User: The target is acylphosphatase-2-like isoform X2 from Schistocerca.

Target sequence: MRRLVATVFAGCLLVSFGRYTLVLVRKVVCGNQISHTKMSAQLKDMVSVDFEVFGRVQGVFFRKYTVDEAKKVGVKGWIMNTPKGTVLGRIEGEVKKVEHMKKWLQTTGSPSSKIEKAEFRNEAPIRQYSFASFTVKH

Starting minibinder: PTRRERLAARYVRIMARADRLMARARGRLSRAQRREVRRIEREALGVVRQLYPGNPDAVADVREFYAEQLRRAQ

The two are predicted to dock like this:
């Protein structure tokens, strides 16, 4: 994902979304040891991500279970069925909670579903929620 | 297995029947196949009402799915 062989900027710099390009140690050429700059402690620990889930995900209550899980975890956004047989939506929340939902969408879903894959796009930091709750969009 | 687990397994088998019928139809349903789709939907709704008693959203989810299948395979 990130290249750690870039030596344009020395030093291990925290890179938050939209704030600073990754500035890495002055001479890092080895790929270990780097990368563990914990950014989760930043005030801007909230992200937005779009998702699309493929498989047997319509007609199996996937949207209902996603709403229930989102409310349990504390994320906001929306989900809908698409004409091509997938489910599509957006999740906003704290990074750890959004990561939980991403894993849930990839591995779990509703009991009767069969998830073939989940795709995530447009992940970006946000400062506030765009939605009041997590809902089914029609 | 629990009652809920048995109902869920039954629902999965009903969905598999629908999938096989749609695969055989290859995008168009005969009159007899449309009747079978409606029969499968009624069975699915019967299970859904037991899995989610008093839950109109769950019923609507099933109805929306089968309506879309019938529309796309006209």
């Amino acid at each position: 994902m990130r290249r750690l062989v870039a030596t344009v900027f020395a030093g291990c710099l925290l890179v938050s979304f939209g704030r600073y390009t990754l500035v890495l140690v002055r001479k890092v050429v080895c790929g270990n040891q780097i990368s563990h700059t914990k950014m989760s402690a930043q005030l801007k620990d909230m992200v937005s991500v779009d998702f699309e889930v493929f498989g047997r995900v319509q007609g199996v209550f996937f949207r209902k279970y996603t709403v229930d899980e989102a409310k349990k975890v504390g994320v906001k956004g929306w989900i809908m069925n698409t004409p091509k047989g997938t489910v599509l939506g957006r999740i906003e929340g704290e990074v750890k909670k959004v990561e939980h939902m991403k894993k849930w969408l990839q591995t779990t879903g509703s009991p009767s579903s069969k998830i073939e894959k989940a795709e995530f796009r447009n992940e970006a930091p946000i400062r506030q929620y765009s939605f009041a709750s997590f809902t089914v969009k029609h | 297995p629990t009652r809920r687990e048995r109902l869920a397994a039954r629902y999965v088998r009903i969905m598999a029947r629908a999938d096989r019928l749609m695969a055989r139809a290859r995008g168009r349903l005969s009159r007899a196949q449309r009747r079978e789709v409606r029969r499968i939907e009624r069975e699915a709704l019967g299970v859904v009402r037991q899995l989610y008693p008093g839950n109109p959203d769950a019923v609507a989810d099933v109805r929306e799915f089968y309506a879309e299948q019938l529309r796309r395979a006209q």

Advisor: All structures and effects on binding described here are computed predictions, and none has been checked by experiment.

User: With the starting binder as the template, what does Y52L+R72L do?

Advisor: The modelled interface deteriorates sharply. The binder's loop residue Tyr52 lies against target Phe61, Lys64 and Tyr65 and hydrogen-bonds to Tyr65, while Arg72 in helix 3 bonds to the backbone of target Pro83. Leucine side chains can form neither bond, and the mutant has no reliable placement on the target. Either substitution could be responsible.

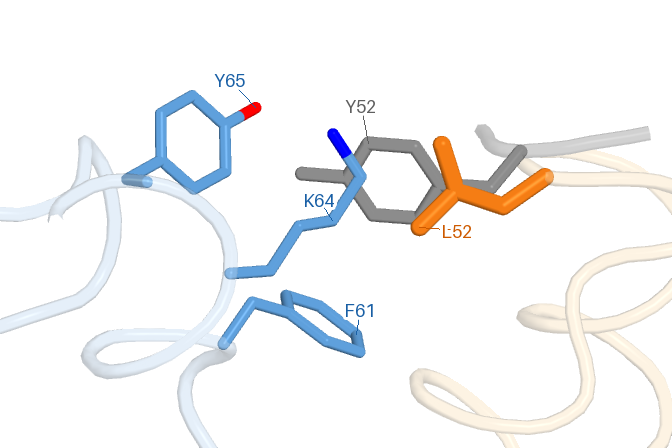
Y52L beside target Phe61, Lys64 and Tyr65, with the old side chain gray, the new one orange and target residues blue. Throughout, dashed lines are the polar contacts of just the one model drawn; the text counts only contacts that most of the models share.

User: What about A18F+E68F?

Advisor: This mutant comes out far ahead in the prediction and becomes the template. In helix 3, Glu68 only grazes target Pro83, whereas Phe68 rests on target Lys84 and Gly85, probably because a flat ring suits the lysine's hydrocarbon stretch and the exposed glycine backbone. Position 18 in helix 1 makes no lasting contact either way, though a contribution from it cannot be excluded.

Elsewhere, binder Asp57 picks up target Arg63, Val136 and His138. Binder Tyr52 loses its bond to target Tyr65, and binder Asp61 gives up its packing against target Phe61 and its salt bridge to Arg63.

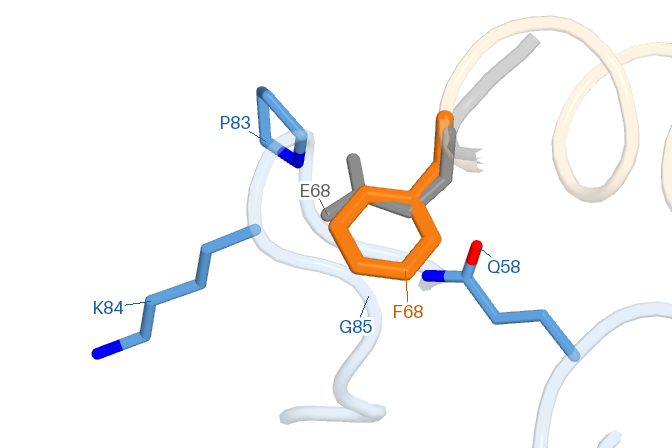
E68F near target Gln58, Pro83, Lys84 and Gly85, with the old binder laid onto the new pose.

User: How does A58W+E64A fare?

Advisor: It is a much poorer predicted binder, so the template stays. In helix 3, Ala58 fits against target Phe61, and Glu64 forms a salt bridge with target Arg63 and a hydrogen bond with Asn81. The mutant finds no convincing binding position. Tryptophan may be too bulky for the space, and alanine cannot replace the acid's polar contacts.

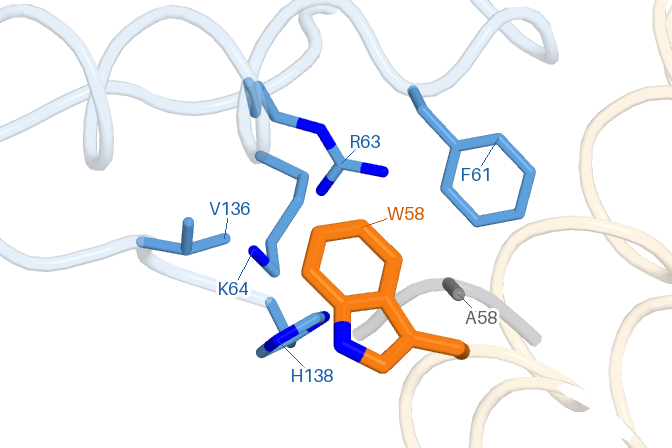
A58W among target Phe61, Arg63, Lys64, Val136 and His138.

User: And D61L+R71Y?

Advisor: It falls far behind in the prediction. From helix 3, Asp61 hydrogen-bonds to the target backbone at Gly59, Val60 and Phe61, as well as to Asn81, and Arg71 bonds to the backbone of target Pro83. A carboxylate suits a loop presenting backbone NH groups, which leucine would leave unsatisfied. That may explain why the mutant's placement is uncertain, but Arg71 is lost too.

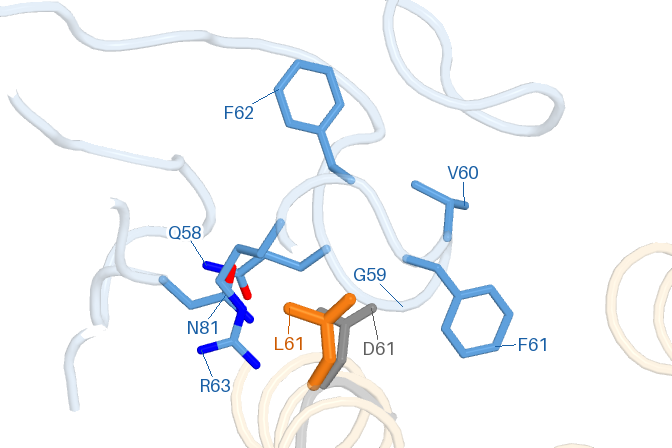
D61L laid onto the template's pose, near target Gln58 through Arg63 and Asn81.

User: What happens with V59P+A60Q?

Advisor: The modelled interface improves, and both helix 3 substitutions enter the template. The contacts do not explain why. Binder position 59 has no stable partner before or after, Gln60 only brushes target Arg63 and His138 as alanine does, and binder Met15 stops packing against target Arg56.

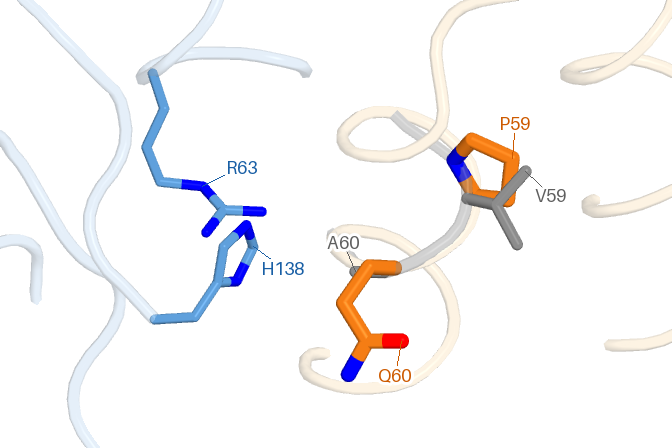
V59P+A60Q with target Arg63 and His138.

User: What does M15Q do?

Advisor: It gives a far poorer predicted binder. Met15 in helix 1 leans on target Ser112, while Gln15 merely skims target Arg56, Gly59, Val60 and Ser112, and the binder shifts position. The side chains are similar in size, so methionine's nonpolar character is probably what matters.

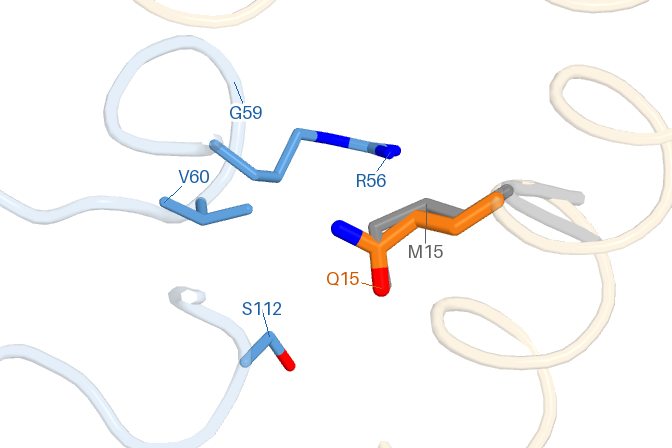
M15Q near target Arg56, Gly59, Val60 and Ser112.

User: And N55D?

Advisor: This is a better predicted binder and the new template. The binder's loop residue Asn55 hardly reaches target Lys64, but Asp55 forms a salt bridge with it. The substitution adds a negative charge with almost no change of shape, making charge pairing the likely reason.

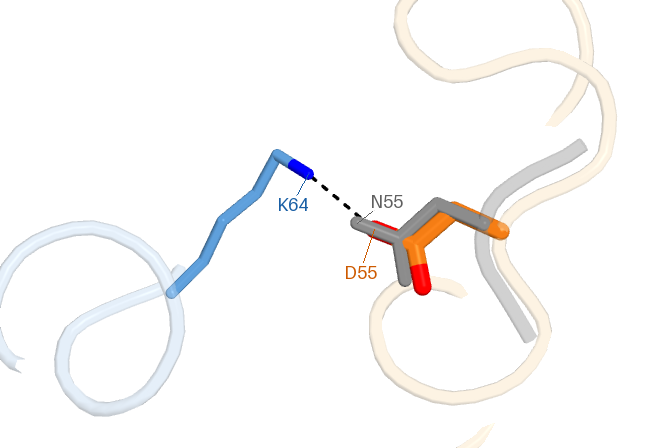
N55D beside target Lys64.

User: How about D55E+D61R?

Advisor: The modelled interface deteriorates greatly, leaving no dependable pose. Glu55 keeps the charge that pairs with target Lys64, although on a longer side chain. Arg61 puts a large cation where aspartate bonds to the target backbone from Gly59 to Phe61. That looks the more disruptive substitution, but the pair does not separate them.

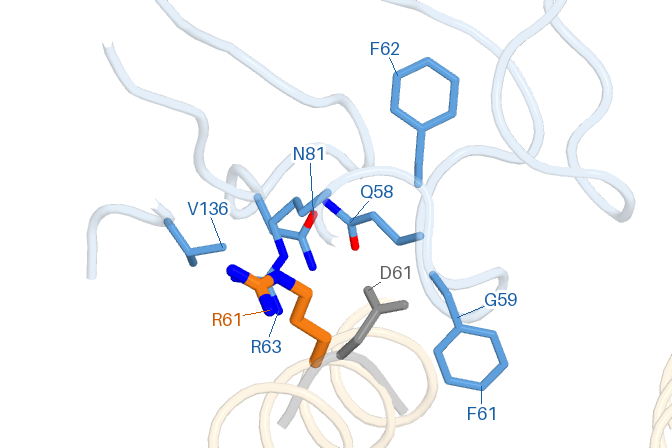
D61R laid onto the template's pose, near target Gly59, Phe61, Arg63 and Asn81.

User: What comes of F65Y?

Advisor: The prediction is about level, and the template keeps Phe65. This helix 3 ring lies against target Arg56, Gln58 and Gly59. Tyrosine preserves the packing on Gln58 and Gly59 and meets Arg56 through a hydrogen bond instead, apparently an even trade.

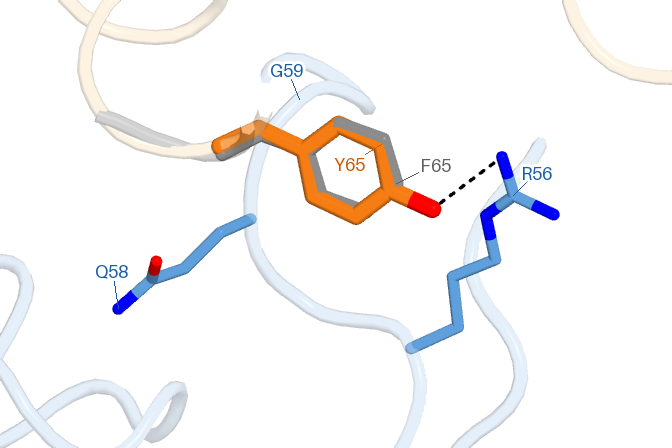
F65Y with target Arg56, Gln58 and Gly59.

User: And Y52N+D55N?

Advisor: That mutant ends up far behind in the prediction, with no settled position on the target. In the template's loop, Tyr52 covers target Phe61 and Lys64, and Asp55 pairs with the same lysine. The asparagines offer neither ring nor charge, so both losses may count.

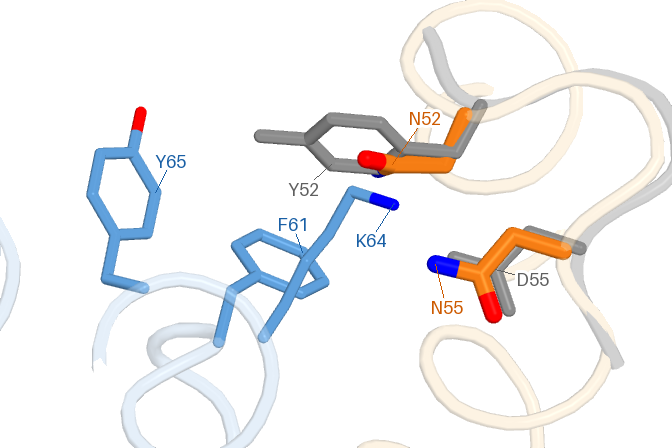
Y52N+D55N laid onto the template's pose, beside target Phe61, Lys64 and Tyr65.

User: What does Y52H+E64H give?

Advisor: A much poorer predicted binder, whose contacts cannot be assigned with confidence. His52 keeps a ring, but a smaller, more polar one that may cover target Phe61 less well. His64, being mostly neutral, is an unlikely substitute for the acid that pairs with target Arg63.

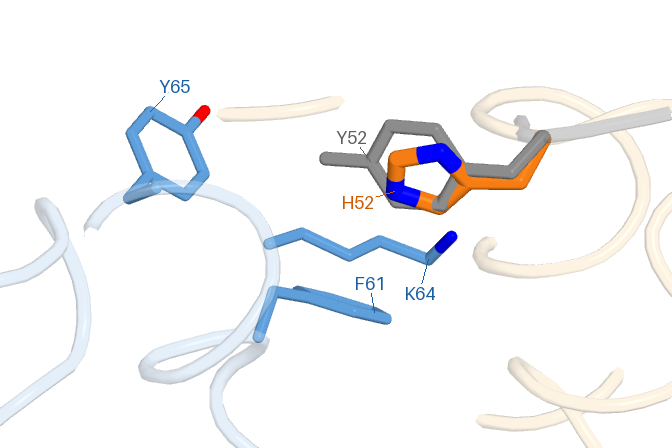
Y52H near target Phe61, Lys64 and Tyr65.

User: How does D19Q+Y52V compare?

Advisor: The modelled interface deteriorates severely, and no clear binding arrangement emerges. Asp19 in helix 1 forms a salt bridge with target Arg56, which neutral glutamine cannot do. Val52 probably lacks the reach to cover target Phe61 and Lys64. Their separate costs are unknown.

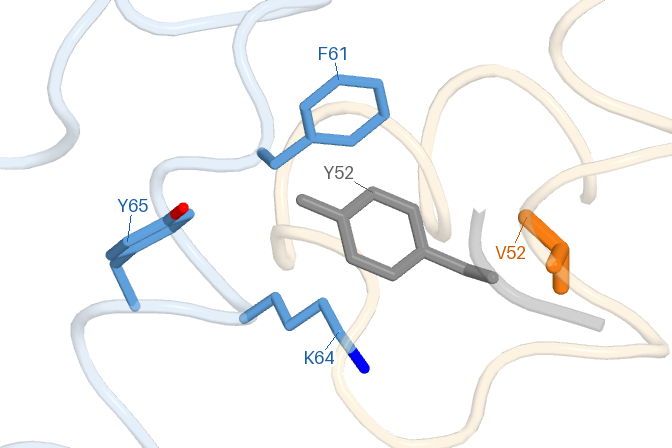
Y52V laid onto the template's pose, with target Phe61, Lys64 and Tyr65.

User: What about F68H?

Advisor: It comes out far behind in the prediction. Where Phe68 sits on target Lys84 and Gly85, His68 lies against target Pro83 and bonds to its backbone. Binder Tyr52 regains its bond to target Tyr65, but binder Asp57 loses target Arg63, Val136 and His138. This suggests that Phe68 helps seat all of helix 3, which the new hydrogen bonds do not make up for.

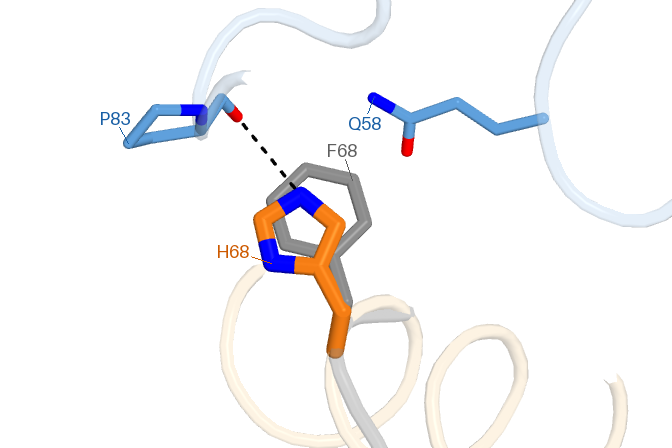
F68H near target Gln58 and Pro83, with the old binder laid onto the new pose.

User: And Y52D+D55S?

Advisor: This is a far poorer predicted binder, without a trustworthy pose. Ser55 cannot keep the salt bridge to target Lys64, and Asp52 replaces the ring on target Phe61 with a small charged group. Simply having an acid somewhere in this loop seems insufficient.

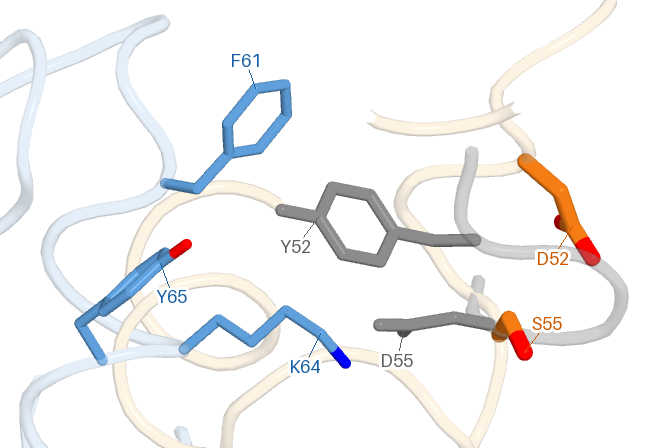
Y52D+D55S laid onto the template's pose, near target Phe61, Lys64 and Tyr65.

User: What is the effect of F68R?

Advisor: The modelled interface deteriorates markedly. Arg68 hydrogen-bonds to target Gln58 instead of resting on Lys84 and Gly85. Binder Asp19 gains a salt bridge to target Lys114, but binder Asp57 loses target Arg63 and Val136, and binder Ala58 leaves target Phe61. As with histidine, a polar replacement appears to unsettle the other end of the helix.

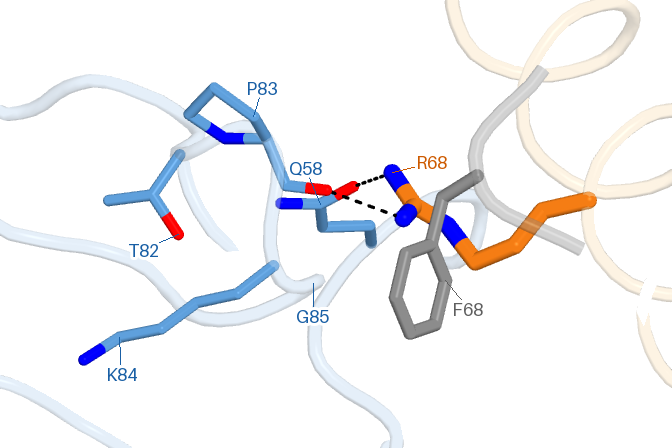
F68R among target Gln58, Thr82, Pro83, Lys84 and Gly85.

User: How does D55K+R71N do?

Advisor: It lands far behind in the prediction and cannot be placed reliably. Lys55 probably repels target Lys64, which aspartate attracts, and Asn71 may be too short to reach the backbone of target Pro83 as arginine does.

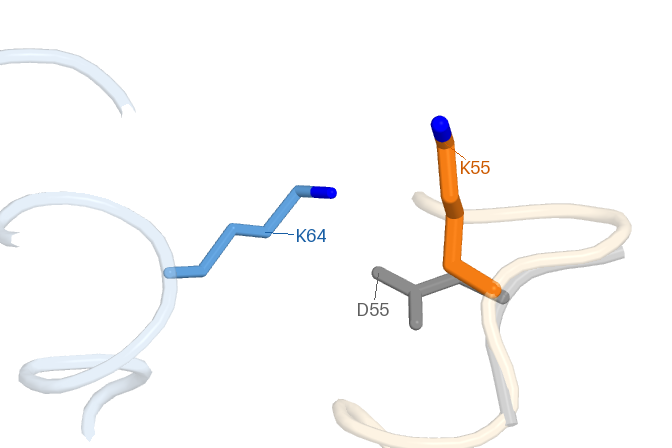
D55K laid onto the template's pose, beside target Lys64.

User: And Y52W+D57M?

Advisor: The result is a much poorer predicted binder. Trp52 keeps contact with target Phe61 and Lys64 and adds Tyr65. In helix 3, Met57 touches target Lys64 and Val136 but lacks Asp57's hydrogen bonds to target His138 and, through the binder backbone, Arg63. Binder Asp61 also loses its hold on target Gly59 and Val60. The extra packing seems not to repay the lost polar contacts, though neither substitution can be blamed alone.

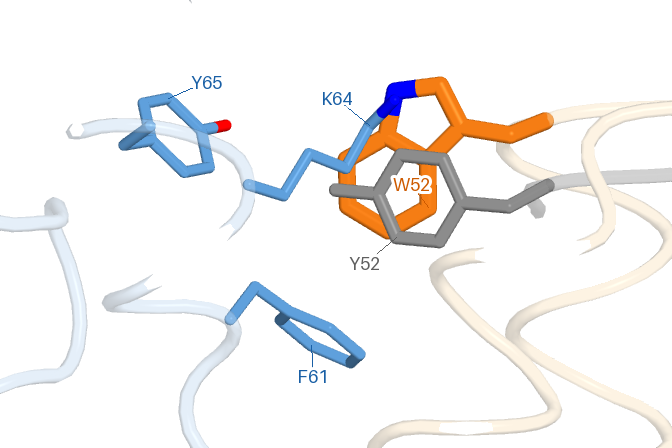
Y52W with target Phe61, Lys64 and Tyr65.

User: Which design is best overall?

Advisor: The template carrying A18F+N55D+V59P+A60Q+E68F, which is a far better predicted binder than the start and has a confidently modelled interface.

Final sequence: PTRRERLAARYVRIMARFDRLMARARGRLSRAQRREVRRIEREALGVVRQLYPGDPDAPQDVREFYAFQLRRAQ

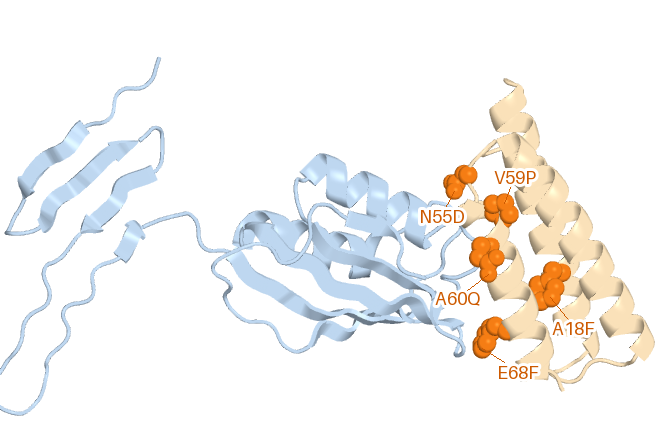
The final complex, with the target pale blue, the binder pale orange and side chains that differ from the start as orange spheres.

User: What does this target want from a binder?

Advisor: The predictions favor nonpolar cover for target Phe61, supplied by binder Tyr11, Val48, Tyr52, Ala58 and Val62. Single substitutions support phenylalanine at binder position 68 against target Lys84 and Gly85, methionine at 15 against target Ser112, and aspartate at 55 opposite target Lys64. Position 65 accepts phenylalanine or tyrosine. Phe18, Pro59 and Gln60 are retained without a clear interface role.

The favored design also meets target Arg56 and Arg63 with binder Asp19 and Glu64. Binder Asp57 bonds to target His138, while binder Tyr11, Asp61 and Arg71 bond to exposed target backbone. These roles are less certain, since they rest on modelled contacts and, at most, paired substitutions.

The predictions disfavor the polar replacements tried at 15 and 68, even where new hydrogen bonds form. With less certainty about individual causes, they also argue against replacing Tyr52, adding bulk at 58, and neutralizing or reversing the binder's interface acids.